Substitutions in a helical minibinder against a COQ10 START domain protein

The starting design was a 70-residue minibinder whose three helices lay against a helical stretch and neighboring loops of its target, a coenzyme Q-binding protein COQ10 START domain-containing protein. All structures, gains, losses and ties described here were computed, not measured.

Target sequence: MPKIVLETHVEAPIELVFDLARSIDLHQNSLKHTYEKAIAGRITGLVEEGETVTWQATHFGIKQQLTSLITEVQPHHFFADEMVSGAFKRFRHEHHFISSSNGTMIMKDVFDYDSPLGIIGKIADSLFLKKYMSQLLEHRNAILKKTAEGEDWKSINGMCASYSN

Starting binder sequence: DMMKKFEKLLDPDQRKEFQDVQGQYDRLWAARMAEDEEKTPKLFEKFEKDLDGFFERHRDKLEEFYRLNQ

This is the structural model for those sequences.
């Protein structure tokens, strides 16, 4: 049962990083190489507990839909989303936000999933799925870090006018 | 890491074959990141064909891996 753990050091206020991680708009922009688009549920702004988002994207040449539910939010510390429907048998993605000294913070991702053995199906394909998902998350986190550390967050829907620590 | 566990079951020649398949995955990923709509489908087909071929040739290793990781 694959589990991906990433830590990203971000030189930005924890509240800013927390809001960016919940941004539908940033997520779409960071994964546009998969043609990912929010098509149902919350389609813009920042996700909140109890909301769903239905994503449509192309992975390995296959157009797929995935609906996730925001199952838990602890403001500025944690949120989790879990698959309601999609290509996995199951996934849970935990987002941890850990204060550090001197204006930095650590964003930790724990992505825990059961690969689909049936339709996507070959055991061999599952070996590369973890690498693929890790690369997607690393790419998204790099863009989030760049956005948080610069000025681009100011134009994203739902963000506060200012953030301070 | 599941990928590293699988590689340990392979002899050196099999490992080189598998590394070629991993190289094709890397080219596919790069084409996806560049949004190259002409290359991506071709690279996907080649990756799938070579991966399937590798595991047909070395089915015993795939079956061993499955037994060890149930």
């Amino acid at each position: 049962m694959p589990k991906i753990v990433l830590e990203t050091h971000v030189e930005a206020p924890i509240e800013l990083v927390f809001d960016l991680a919940r941004s539908i708009d940033l997520h779409q922009n960071s994964l546009k190489h998969t043609y990912e688009k929010a098509i149902a549920g919350r389609i813009t702004g920042l996700v909140e507990e109890g909301e769903t988002v239905t994503w449509q994207a192309t992975h390995f040449g296959i157009k797929q839909q995935l609906t996730s539910l925001i199952t838990e939010v602890q403001p500025h510390h944690f949120f989790a989303d879990e698959m309601v429907s999609g290509a996995f048998k199951r996934f849970r993605h935990e987002h941890h936000f850990i204060s550090s000294s001197n204006g930095t913070m650590i964003m930790k991702d724990v992505f825990d999933y059961d690969s689909p053995l049936g339709i996507i199906g070959k055991i061999a394909d599952s070996l590369f799925l973890k690498k693929y998902m890790s690369q997607l998350l690393e790419h998204r986190n790099a863009i989030l870090k760049k956005t948080a550390e610069g000025e681009d967050w100011k134009s994203i829907n739902g963000m506060c006018a200012s953030y301070s620590n | 890491d599941m990928m590293k566990k699988f590689e340990k079951l392979l002899d050196p020649d099999q490992r080189k074959e598998f590394q070629d398949v991993q190289g094709q995955y890397d080219r596919l990923w790069a084409a996806r990141m560049a949004e190259d709509e002409e290359k991506t489908p071709k690279l996907f087909e080649k990756f799938e064909k070579d991966l399937d071929g590798f595991f047909e040739r070395h089915r015993d290793k795939l079956e061993e891996f499955y037994r060890l990781n149930q």

The binder's M3, F6 and F65 touched target L127, while its M3, F18, V21, Q22, Y25, F47 and L51 gathered around target F128. In helix 2, binder Y25 and W29 met target Y132 and Q135. Farther along, binder L28 and F44 rested on target F60, and a binder loop reached target H33 and Y35. Each design was made from, and compared with, the best so far, called the incumbent. All substitutions were in the binder.

The first design changed F to N at position 6, Y to N at 25 and L to I at 51, and was predicted to bind far worse. It could not be placed reliably on the target, so its contacts were unknown. Small, polar asparagines probably replaced the rings over target L127, F128 and Y132 poorly, though no one substitution could be blamed.

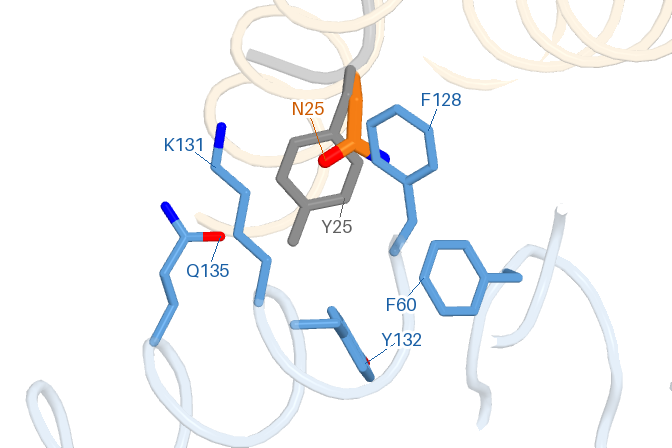
Y to N at position 25, laid onto the earlier pose near target F128, K131, Y132 and Q135, with the old side chain gray, the new one orange and target residues blue. Each close-up shows one of several predicted models, with close polar atoms joined by dashes; the text follows the consensus of the predictions, so the two can differ.

Changing M to D at position 2 and M to F at 3 was predicted to boost binding greatly. In helix 1, M2 had only grazed target L127, whereas D2 formed a salt bridge with target K130. F3 kept the contacts with target L127 and F128 and added K131. The pair plausibly suited a patch where hydrophobic residues adjoined lysines, and this design became the incumbent.

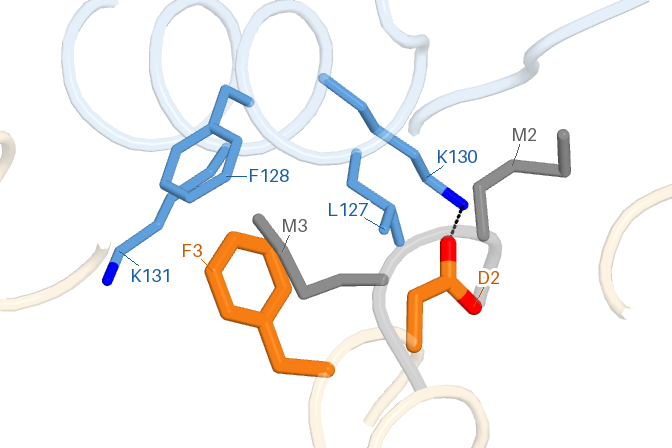
M to D at position 2 and M to F at 3, with target L127, F128, K130 and K131.

A design with L to M at position 28 and F to S at 47 was strongly disfavored by the calculation. Neither residue at 28 held a steady contact in this comparison, but serine in helix 3 gave up the contact of F47 with target F128. The binder shifted, and its V21 also left F128, suggesting that the hydrophobic enclosure had loosened.

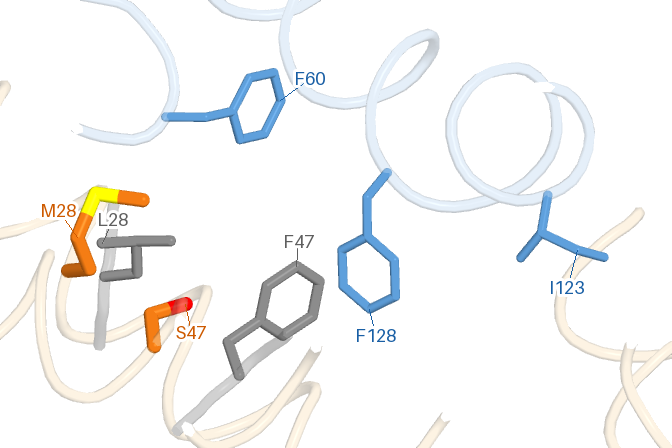
F to S at position 47 and L to M at 28, with target F60, I123 and F128.

Substituting Q to M at position 22 and F to V at 65 was predicted to diminish binding sharply. M22 only brushed target F128, where glutamine had rested, and the shorter V65 lost target L127. The salt bridge from binder D26 to target K131 also disappeared. Thinner coverage of the hydrophobic patch was a likely cause.

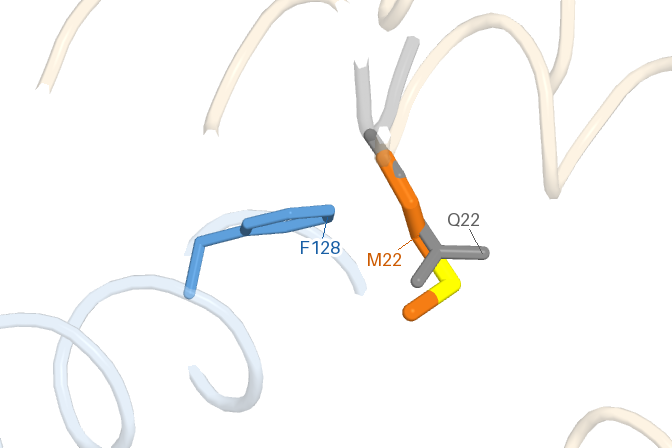
Q to M at position 22, with target F128.

The next design, M to Y at position 33, L to I at 51 and F to I at 65, was predicted to bind much worse. Y33 kept target H139 but lost target H33, while I51 still touched target F128. Like valine, isoleucine at 65 failed to hold target L127, so the reach of phenylalanine may have mattered.

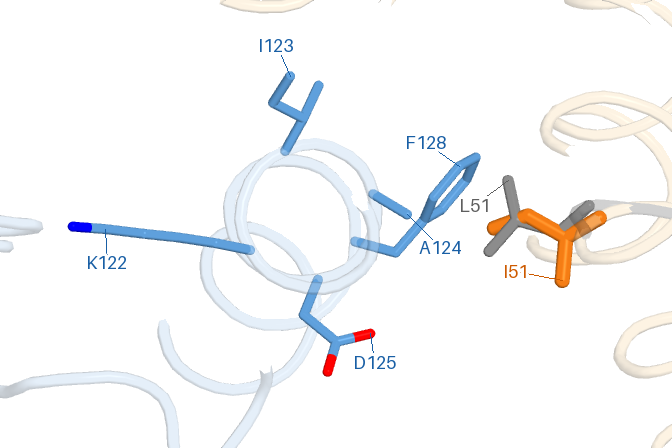
L to I at position 51, with target I123, A124 and F128.

Combining T to A at position 40, L to S at 51 and Y to K at 66, all in helix 3, was predicted to boost binding. Position 40 had no steady contact either way. S51 largely withdrew from target F128, and K66 lost the tyrosine's hydrogen bonds to target D125 and S126. Binder F55 did settle onto target F128, but the contacts did not readily explain the gain. All three substitutions passed into the new incumbent.

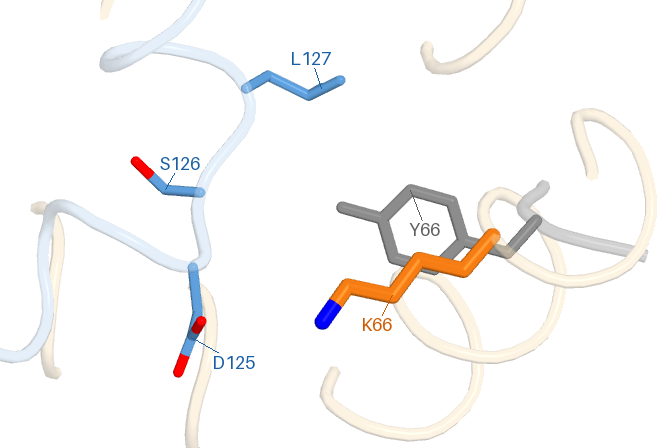
Y to K at position 66, with target D125, S126 and L127.

R to Q at position 32, together with K back to Y at 66, was favored by the calculation. In helix 2, arginine had only skimmed target H33, F60 and G61. Glutamine lay against F60 and hydrogen bonded to its backbone and to target Y132, while binder E35 gained contact with target H33 and Y35. The restored Y66 made only glancing contact. A shorter, neutral side chain probably fitted better beside the target loop, although its effect was not isolated. This design became the incumbent.

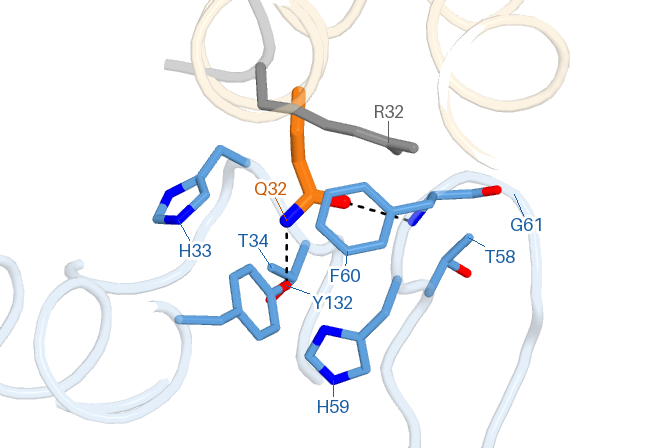
R to Q at position 32, with target H33, F60, G61 and Y132.

With Q to M at position 32 and Y to E at 66, the design was predicted to bind about as well, and the incumbent stayed. Methionine traded the hydrogen bonds for nonpolar contact with target F60 and Y132, which perhaps compensated. E66 had no lasting contact, but the tyrosine had offered little to lose.

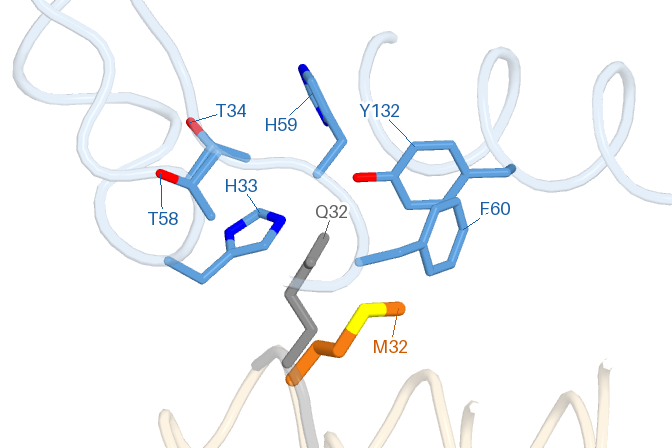
Q to M at position 32, with target H33, F60 and Y132.

Changing F to L at position 3 and L to K at 28 was predicted to diminish binding greatly. L3 touched the same target residues as phenylalanine. K28, however, lost the leucine's contact with target F60, and binder Q32 lost its hold on target F60 and Y132. A charge was probably unwelcome beside that aromatic surface.

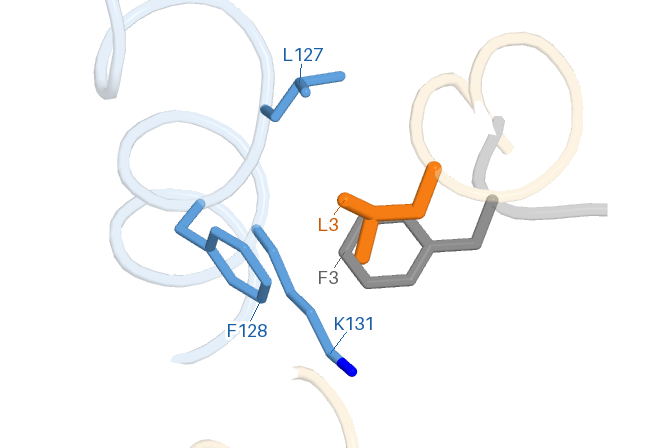
F to L at position 3, with target L127, F128 and K131.

A design carrying D to M at position 2, F to W at 3 and F to I at 44 was predicted to bind worse. M2 touched target K130 but could not form the salt bridge, and W3 exchanged packing on target L127 for a hydrogen bond to its backbone. I44 still met target F60, yet binder Q32 let go of F60 and Y132. The lost polar interactions may have outweighed the new ones.

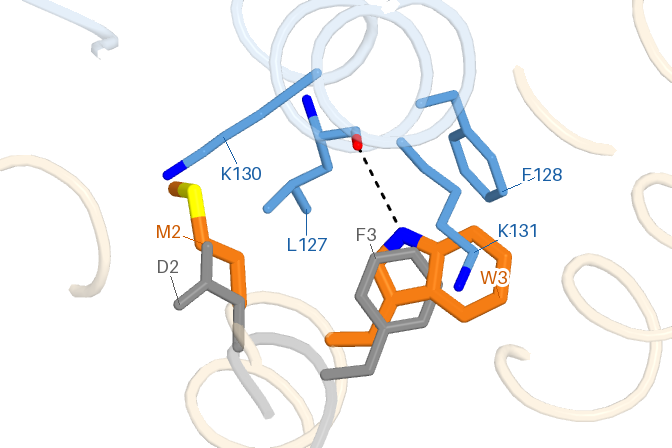
F to W at position 3 and D to M at 2, with target L127, F128, K130 and K131.

Pairing F to W at position 3 with E to Y at 37 was disfavored by the calculation. Here W3 kept the phenylalanine's contacts and bonded to the backbone of target L127. In the binder loop, Y37 lost the glutamate's hydrogen bond to target Y35, and binder E35 also slipped off that ring. Weaker loop contact offered one explanation, and the broken bond from binder Q32 to target Y132 another.

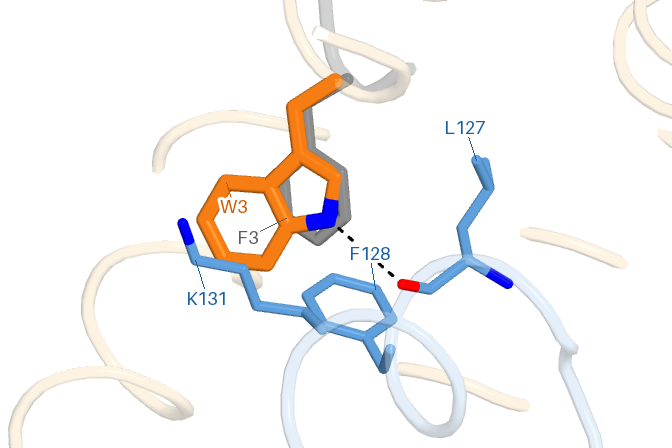
F to W at position 3, with target L127, F128 and K131.

The design with L to R at position 28 and Y to R at 66 was predicted to bind far worse. R66 gained a salt bridge and a backbone hydrogen bond with target D125. R28 still touched target F60, but binder Q32 came away from it, as had happened with lysine at 28. Disturbing this region apparently cost more than the new charge pair supplied.

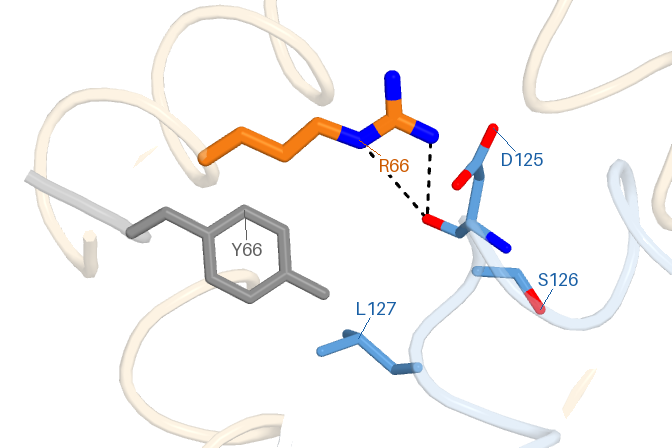
Y to R at position 66, with target D125, S126 and L127.

Y to F at position 25 and F to M at 47 were together predicted to leave binding essentially unchanged, so the incumbent was kept. F25 lost the hydrogen bond to target Q135 but preserved the ring's other contacts, and M47 still met target F128. The ring at 25 seemed to matter more than its hydroxyl, and a flexible hydrophobic residue appeared adequate at 47.

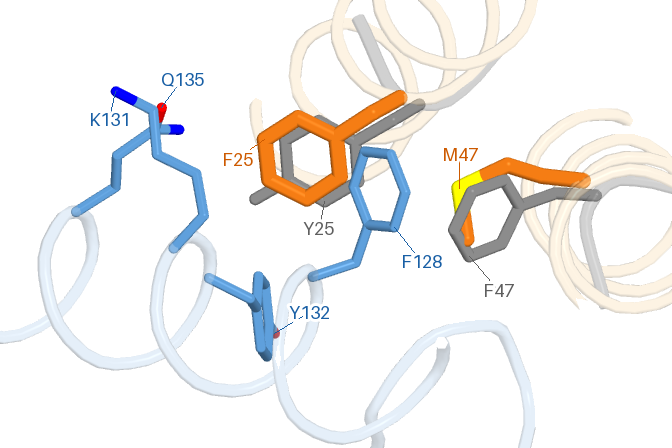
Y to F at position 25 and F to M at 47, with target F128, K131, Y132 and Q135.

Substituting W to M at position 29 and E to Y at 37 was predicted to diminish binding. Tryptophan had spanned target Y132, Q135 and L136, whereas methionine reached only Y132. This time Y37 retained the hydrogen bond and packing with target Y35, which pointed toward the loss of the broad indole ring without proving it responsible.

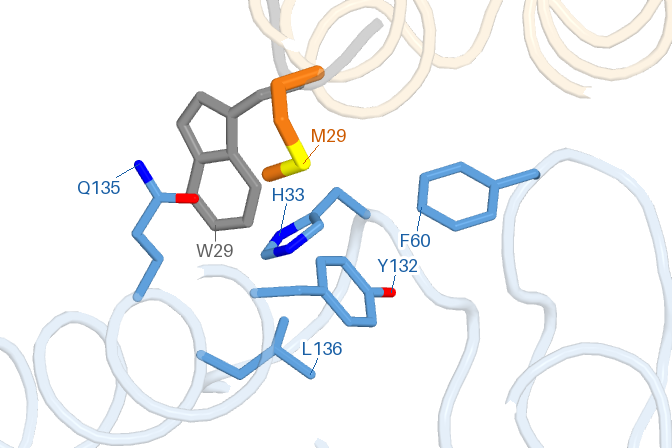
W to M at position 29, with target Y132, Q135 and L136.

A design combining F to P at position 6, A to V at 40 and Y to W at 66 was predicted to bind worse. V40 made fuller contact with target F60, and W66 reached target P2, I123 and S126. Proline, however, lost the contact with target L127 and, lacking a backbone amide hydrogen, may also have destabilized helix 1.

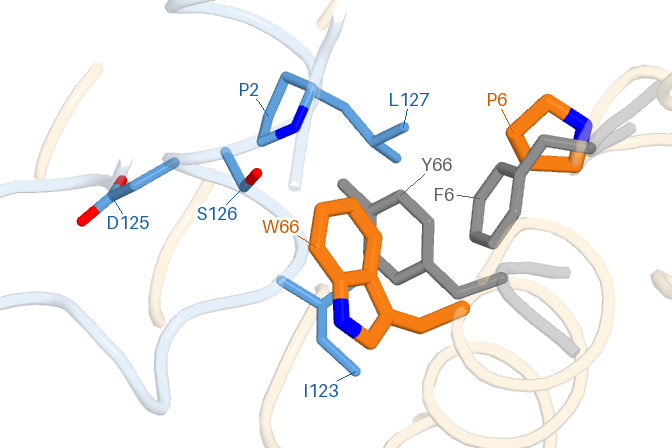
Y to W at position 66 and F to P at 6, with target P2, I123, S126 and L127.

Changing Q to W at position 32 and F to W at 47 was disfavored by the calculation. W32 lay against target H33, H59 and F60 without the glutamine's hydrogen bonds. W47 kept target F128, but binder Q22 lost it. Since methionine had been tolerated at each position, excess bulk was a reasonable inference.

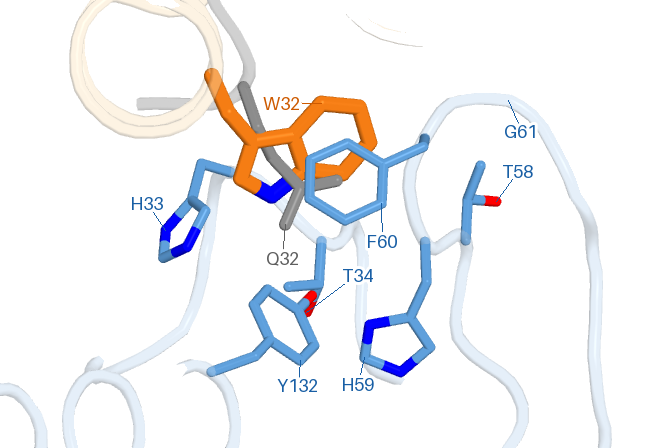
Q to W at position 32, with target H33, H59, F60 and Y132.

The best design overall was the seventh, predicted to bind far better than the start through a confidently modelled interface. It carried M to D at position 2, M to F at 3, R to Q at 32, T to A at 40 and L to S at 51.

Its sequence: DDFKKFEKLLDPDQRKEFQDVQGQYDRLWAAQMAEDEEKAPKLFEKFEKDSDGFFERHRDKLEEFYRLNQ

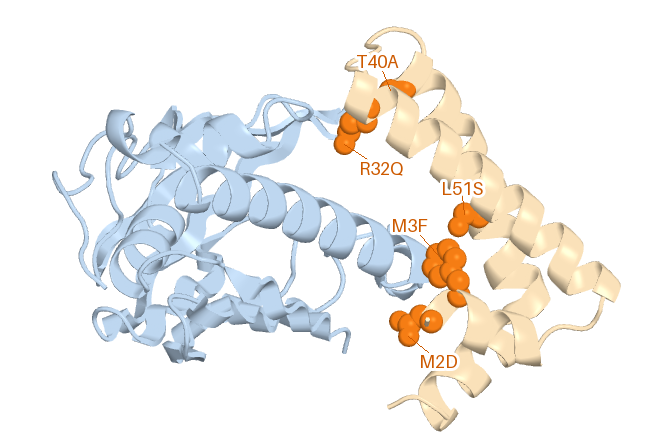
The whole final complex, with the target pale blue, the binder pale orange and side chains that differ from the start as orange spheres.

Because substitutions always came in groups, the preferences at single positions remained inferences. The predictions favored hydrophobic cover for target L127 and F128, supplied by binder F3, F6, F18, V21, F55, F65 and either F or M at 47, with Q22 alongside and an acidic residue at 2 facing target K130. Along target Y132 and Q135, they favored Y or F at binder position 25 and W at 29. Around target F60, they favored binder L28, F44 and a neutral, medium-sized Q or M at 32, with binder E37 reaching target Y35 nearby. They disfavored designs that put a positive charge at 28, removed the rings at 6, 25, 29 or 65, placed serine at 47, or introduced tryptophan at 3, 32 or 47, and added contacts at position 66 did not rescue designs that weakened these central patches.